Q: The target is the DNA translocase FtsK from Bacillota, with this sequence: MFIFFKRRFWNSGILDETFKSFCIGANVESAVVGTSITKYEIKLATGTKVSRVVNLSDDLALALAAKDTRIEAPIPGKSLVGVDIPNA

The starting nanobody, numbered sequentially like the target, is: EVQLVESGGGLVQPGGSLRLSCTASGMISSISIMGWYRQAPGNQRELAATIRSSGSTYYADSVKGRFTISRDKNTVYLQMNSLKPEDTAVYYCHLMTPVGPRRLRSYWGQGTQVTVSS

This is the structural model for those sequences.
Amino acid sequence: MFIFFKRRFWNSGILDETFKSFCIGANVESAVVGTSITKYEIKLATGTKVSRVVNLSDDLALALAAKDTRIEAPIPGKSLVGVDIPNA
Amino acid sequence: EVQLVESGGGLVQPGGSLRLSCTASGMISSISIMGWYRQAPGNQRELAATIRSSGSTYYADSVKGRFTISRDKNTVYLQMNSLKPEDTAVYYCHLMTPVGPRRLRSYWGQGTQVTVSS
Repeated sequence: MFIFFKRRFWNSGILDETFKSFCIGANVESAVVGTSITKYEIKLATGTKVSRVVNLSDDLALALAAKDTRIEAPIPGKSLVGVDIPNA
Repeated sequence: EVQLVESGGGLVQPGGSLRLSCTASGMISSISIMGWYRQAPGNQRELAATIRSSGSTYYADSVKGRFTISRDKNTVYLQMNSLKPEDTAVYYCHLMTPVGPRRLRSYWGQGTQVTVSS
């Protein structure tokens, strides 16, 4: 369990910096770590439109050097946006 | 419930130093990341520095060489030297830690004001 999380802590700060570079008020609130994909659950600052994050999917993939990123917005029952990023 | 309490903020002249501290109370995993974010008025919250439970550190370019993050168990420190007016912000302690078999969660402090002004 702990070794698994060690290898996965890497991405939260990079995501936060990436959002900042695109002038999106957002931070990682939580993550669900899978075997192939980690889902990051992103809290948007008040007044930030979900569409701004969705419209950046290709830019996010490029900035994160990920071949494929998927955005789920909004996550049902939460004021959060999901971003699926393949594990390295 | 995990709670983060920051201290050490204040008013300082340019070129001065401050040391922030933050303690996480409650049950946290021995595998975690702690760090400091900051938010100036009218700006988005941005990362300043992080430190893993392993001791590995990361610094934003804007603070490299001036800020030093350190950690003792559940307490994280930020030594801020050569402070500039652009460092003026509310500084937030941050923790990301396991809370379930595959789930990580972020926790935030209430913030401590740092003001760098003559």

A: All structures and mutation effects discussed here come from computational prediction, not from measurement.

Q: What does R102Y do in the binder's CDR3?

A: It is predicted to be harmful. R102 rests against target V33, and their backbones share a hydrogen bond. Tyrosine could in principle keep that bond, but the candidate has no reliable pose, so the cause is unclear.

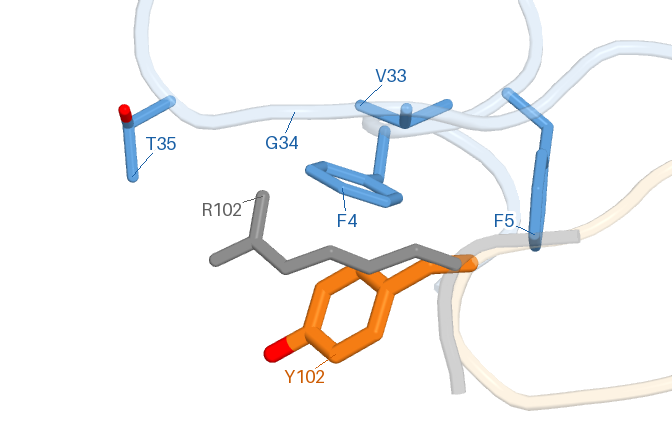
R102Y near target F5, V33 and T35, with the old side chain gray, the new one orange and target residues blue. Each close-up shows one of several predicted models, with close polar atoms joined by dashes; a bond that most other predictions lack is treated as absent in the text.

Q: And S106P, further along CDR3?

A: The predicted effect is negative. S106 hydrogen-bonds to the backbone of target V28 and pairs its own backbone with that of target E29. Proline has neither a hydroxyl nor a backbone NH, so it probably disrupts this pairing with the target's strand.

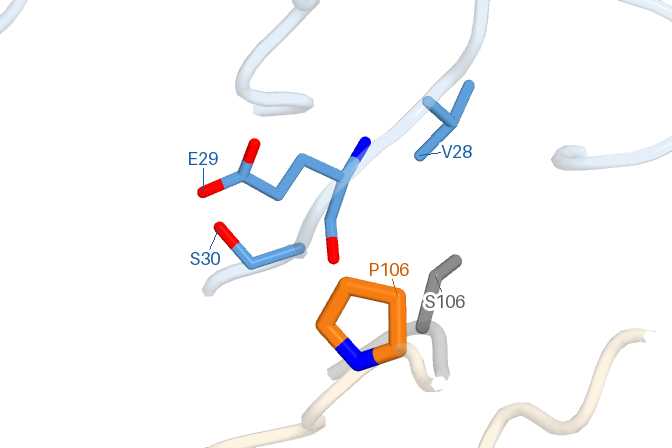
S106P, laid onto the earlier pose, beside target V28, E29 and S30.

Q: How does M96P, also in CDR3, fare?

A: It is far inferior to the starting design by the score. M96 lies against target S12, whereas the proline candidate cannot be placed with confidence. Proline may both remove useful reach and distort the base of the loop.

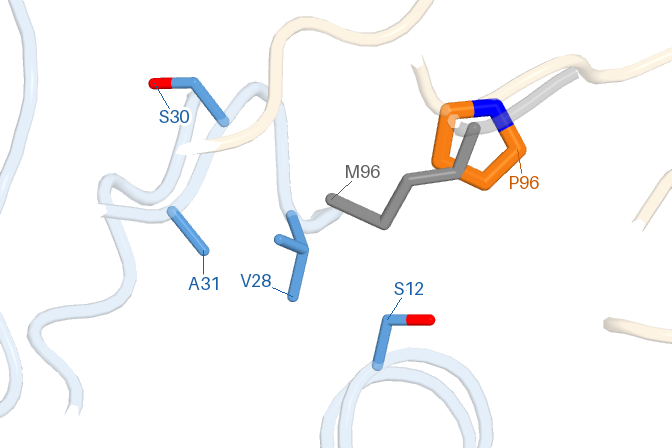
M96P, laid onto the earlier pose, with target S12, V28, S30 and A31.

Q: What about G100Y in the middle of that loop?

A: This is expected to reduce affinity greatly. G100 only grazes target F5, and no dependable complex emerges with tyrosine. With so little contact to lose, the loop may rely on glycine's small size or its freedom to turn tightly.

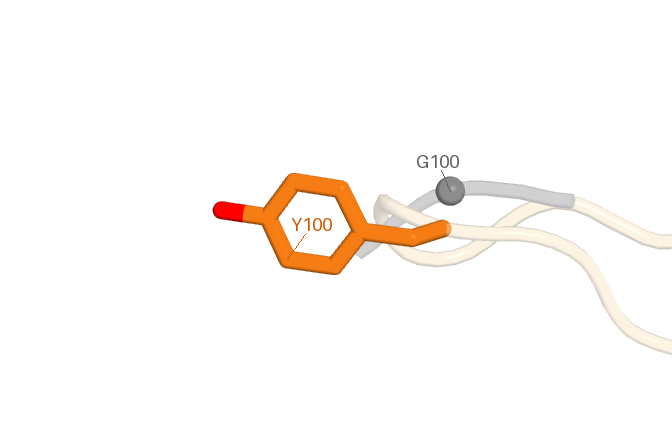
G100Y, with no target residue near enough to be drawn.

Q: In CDR1, what is the effect of S32I?

A: It is predicted to weaken binding. S32 makes only glancing contact with target F9. Isoleucine might seem a good partner for that ring, but the candidate's pose is uncertain, and the contacts do not explain the loss.

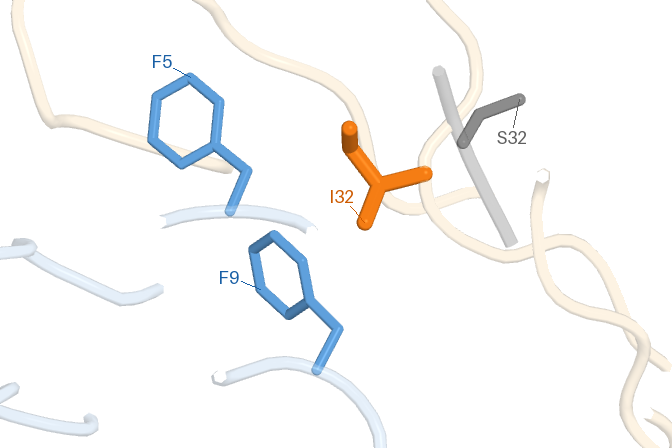
S32I alongside target F5 and F9.

Q: Back in CDR3, what happens with L104W?

A: The predicted effect is strongly negative. L104 nestles among target F5, F9 and A31 and forms a backbone hydrogen bond with A31. Tryptophan yields no trustworthy pose, plausibly because it is too bulky for this space between helix and strand.

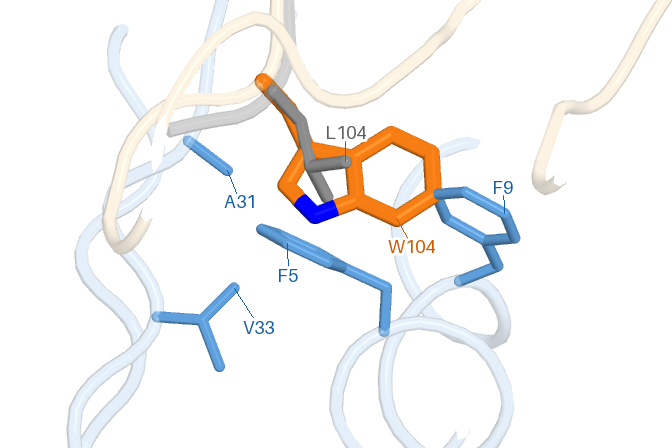
L104W, laid onto the earlier pose, among target F5, F9, A31 and V33.

Q: How does G100V compare with the starting design?

A: It is inferior by the score. Glycine's light touch on target F5 gives way to a complex that cannot be modelled reliably. Valine and tyrosine both do poorly, which supports the idea that the loop needs glycine here.

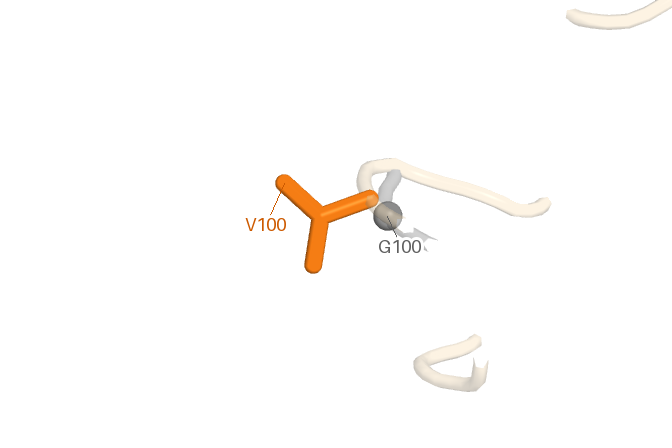
G100V, with no target residue close enough to show.

Q: What does M96F do?

A: It is predicted to be helpful, and this candidate becomes the best design so far. Where methionine meets only target S12, phenylalanine reaches target W10, S12, V28 and S30. Its broad, rigid ring seems to fill space between the target's helix and strand that methionine, and presumably proline, leaves open.

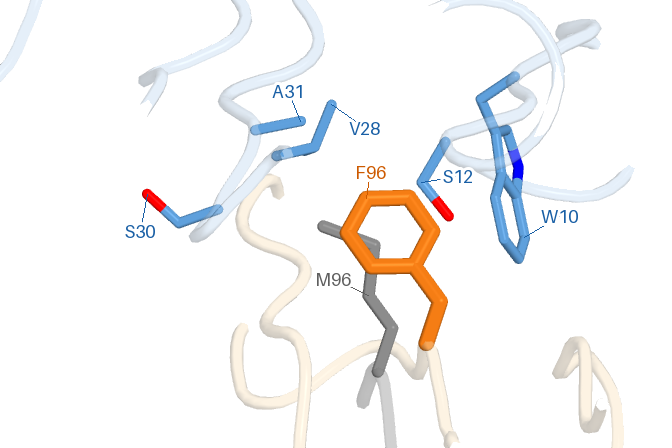
M96F with target W10, S12, V28 and S30.

Q: With M96F carried forward, what about Y58V in CDR2?

A: It is predicted to be harmless but brings no gain, so tyrosine stays. Y58 leans on target E17 and hydrogen-bonds to it, while valine has no consistent partner. Elsewhere, binder P98 gains contact with target F9, and binder Y37 and F96 lose packing against target D16 and S30, respectively. The hydrogen bond from Y58 appears dispensable.

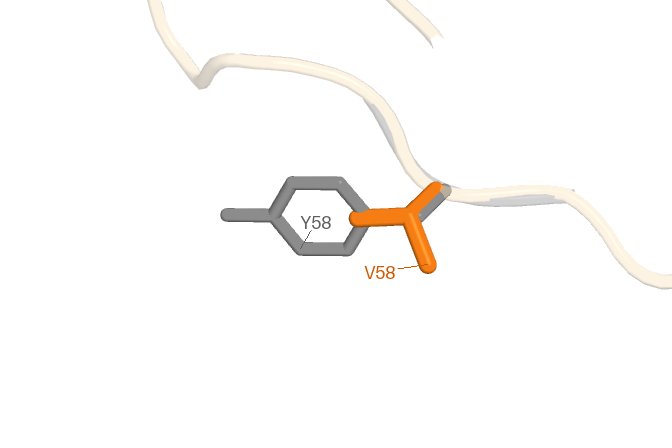
Y58V, with the old binder laid onto the new pose and no target residue near enough to draw.

Q: And L104V?

A: Binding is predicted to weaken sharply. In the best design so far, L104 touches target F5, W10 and A31 and keeps its backbone bond to A31. The valine candidate has no convincing pose. Valine is also hydrophobic, but it is shorter and branches nearer the backbone, so reach and shape probably matter.

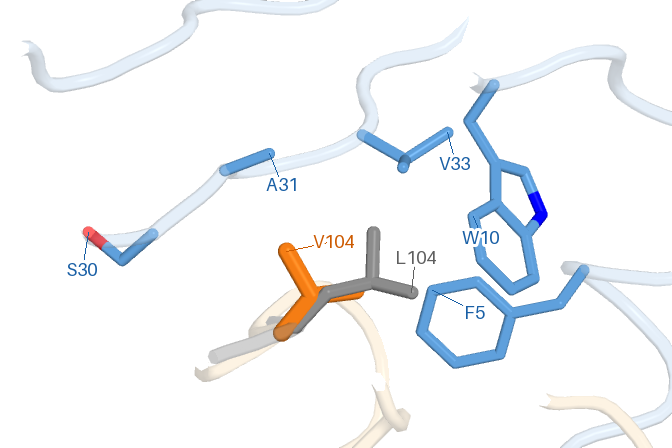
L104V, laid onto the earlier pose, near target F5, W10 and A31.

Q: What comes of R52Q in CDR2?

A: It is expected to enhance affinity greatly, and it joins M96F in the best design so far. Arginine hydrogen-bonds to the backbone of target W10, while glutamine settles against target F9. Binder I31 also gains contact with F9, and binder Q44 gains a hydrogen bond to the backbone of target I24. A shorter, neutral side chain may sit more easily beside this aromatic helix, which also carries positive charge.

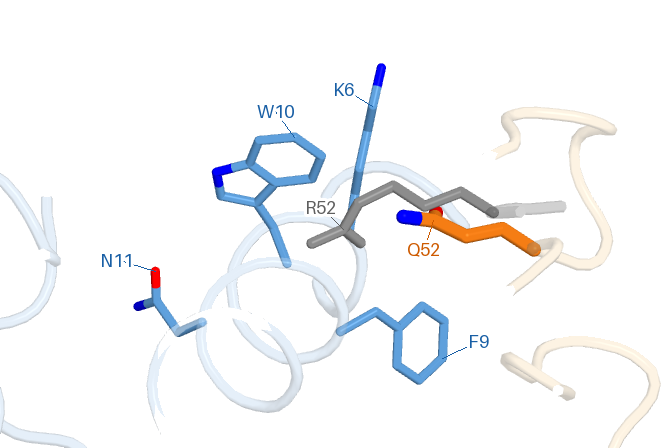
R52Q with target K6, F9, W10 and N11.

Q: On that background, what does nearby S54D do?

A: The predicted effect is positive, so the mutation is kept. S54 has no lasting contact with the target, but aspartate touches target F2 and forms a salt bridge with target K6. Binder S56 gains a hydrogen bond to the same lysine. The negative charge likely helps anchor CDR2 to the helix.

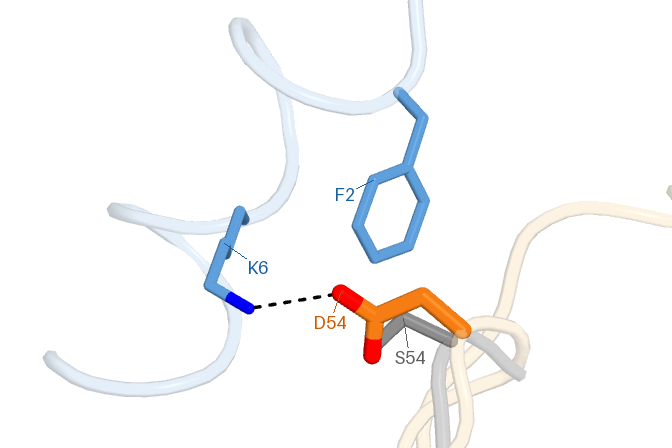
S54D beside target F2 and K6.

Q: What happens when I33E, in CDR1, is added to R52Q/S54D/M96F?

A: It is predicted to be harmful. I33 sits against target F9, whereas glutamate contacts target N11 and S12, hydrogen-bonding to the S12 side chain and the backbones of S12 and G13. The pose shifts: binder L47 meets target G13, and binder I31 loses target F2, F5 and F9. The new polar bonds apparently cannot repay the lost hydrophobic packing.

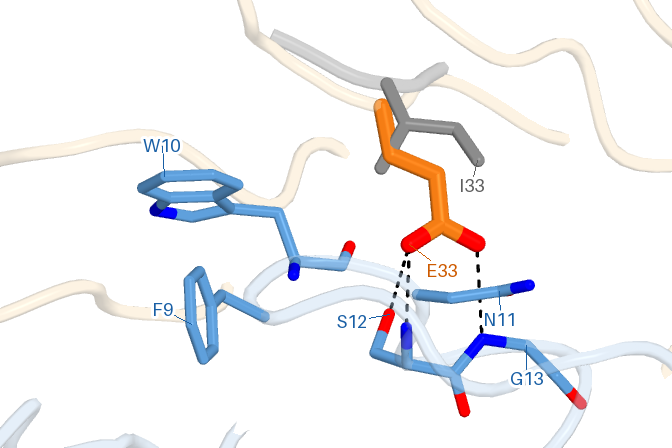
I33E with target F9, N11, S12 and G13.

Q: How does L104P fare?

A: By the score, it is far inferior to the best design so far. Leucine's contacts with target F5, F9 and A31 give way to an uncertain pose. Proline lacks leucine's reach and cannot donate a backbone hydrogen bond, so both the packing and the pairing with A31 may suffer.

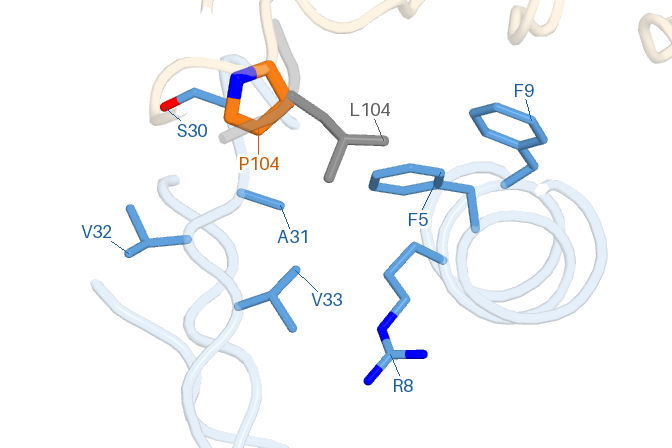
L104P, laid onto the earlier pose, near target F5, F9, A31 and V33.

Q: What about S53W in CDR2?

A: The predicted effect is neutral, and serine is retained. S53 just brushes target F2, while tryptophan spreads over target F2, K6 and F9. However, binder I31 loses contact with target F5, so the added packing may simply offset what is lost.

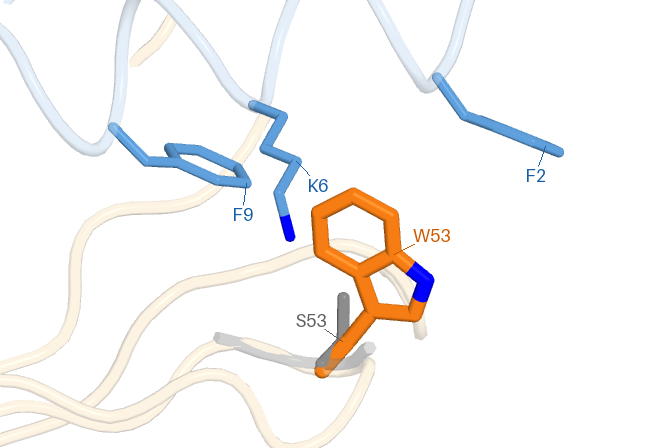
S53W with target F2, K6 and F9.

Q: And Q52W next door?

A: A large drop in affinity is expected. Q52 touches target F2 and F9, and tryptophan adds target K6 and W10. Yet binder I31, Y37 and L47 lose their packing against target F5, D16 and E17, respectively. Since glutamine also outperforms arginine, a large side chain here may keep the rest of the binder from seating well.

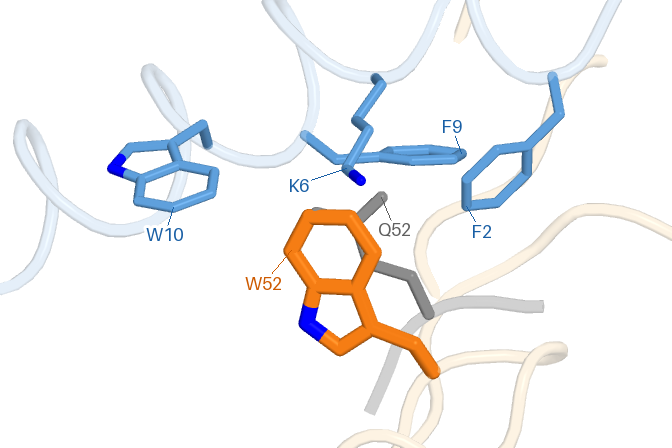
Q52W among target F2, K6, F9 and W10.

Q: What does P98W do in CDR3?

A: It is predicted to weaken binding. P98 rests on target F5, and tryptophan keeps that contact while reaching target V33. Binder Q52 gains target K6, but binder I31 and L104 both lose F5. The large ring seems to displace the other residues that share this phenylalanine.

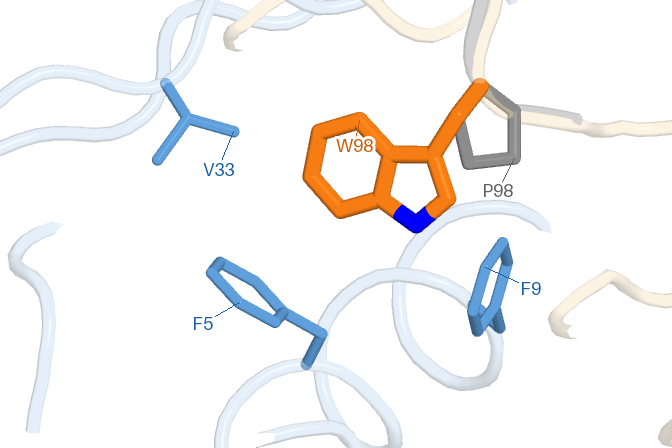
P98W near target F5, F9 and V33.

Q: How about L104Y?

A: It is predicted to be very harmful. Tyrosine keeps leucine's contacts with target F5 and A31, including the backbone bond, but trades target F9 for R8 and V33. Binder I33, T50 and Q52 gain contacts with target F5, F9 and K6, respectively. Meanwhile, binder I31 loses F9, and binder Y37 loses both its hydrogen bond and its packing with target D16. The extra bulk probably forces a poorer fit across the interface.

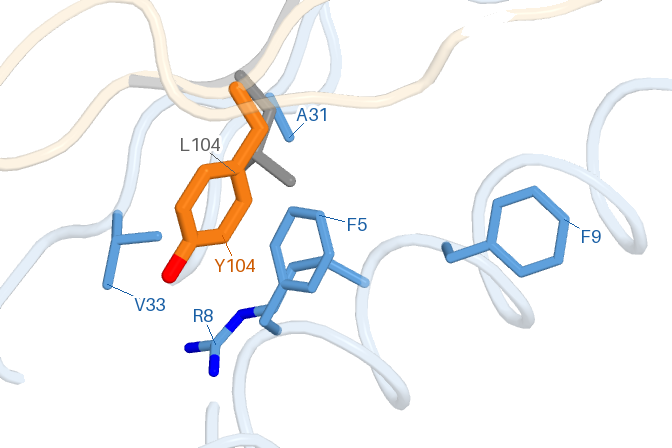
L104Y with target F5, R8, F9, A31 and V33.

Q: What is the effect of D54I in CDR2?

A: It is expected to reduce affinity. Isoleucine still touches target F2, but the salt bridge to target K6 disappears, as does the hydrogen bond from binder S56 to that lysine. Aspartate's advantage over both serine and isoleucine points to charge as the useful feature.

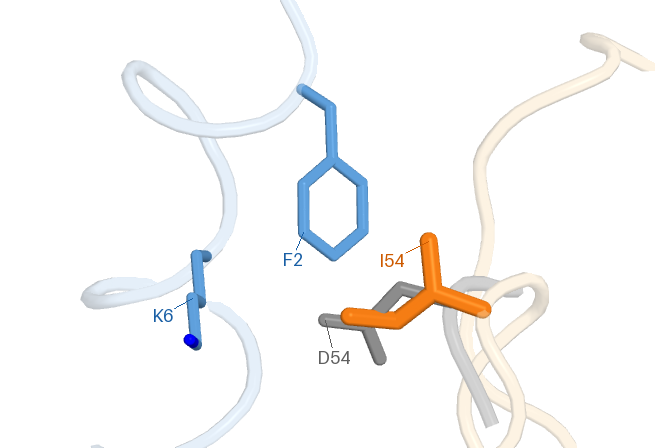
D54I beside target F2 and K6.

Q: Which design is best overall?

A: R52Q/S54D/M96F is far superior to the start by the score, and its interface is predicted with confidence. Its sequence is: EVQLVESGGGLVQPGGSLRLSCTASGMISSISIMGWYRQAPGNQRELAATIQSDGSTYYADSVKGRFTISRDKNTVYLQMNSLKPEDTAVYYCHLFTPVGPRRLRSYWGQGTQVTVSS

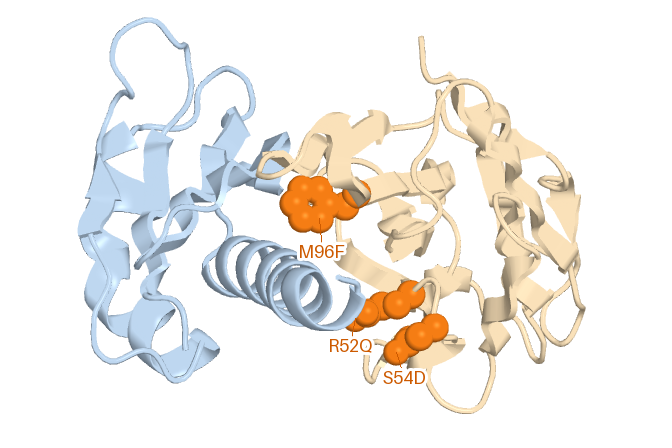
The whole final complex, with the target pale blue, the binder pale orange and the side chains of R52Q/S54D/M96F as orange spheres.

Q: What does this target want from a binder?

A: The predictions favor closely fitted hydrophobic side chains around the target helix's F2, F5 and F9, supplied by binder I31, I33, P98 and L104. Leucine is strongly preferred at 104 over valine, proline, tyrosine and tryptophan. Phenylalanine is favored at binder position 96, where it spans the helix and the neighboring strand. In CDR2, the predictions favor a neutral, medium-sized glutamine at 52 and a negatively charged aspartate at 54, facing target K6.

The modelled interface also pairs the backbones of binder R102, L104 and S106 with target V33, A31 and E29. Binder Y37 hydrogen-bonds to target D16, and binder E46 and R103 form salt bridges with target K20 and E41, though no mutation tests those side chains.

The predictions disfavor proline at binder positions 96, 104 and 106, tyrosine or valine at 100, tryptophan at 52 or 98, glutamate at 33, isoleucine at 32 or 54, and tyrosine at 102. They tolerate S53W and Y58V. Overall, they favor new contacts that leave the existing packing on target F5 and F9 intact.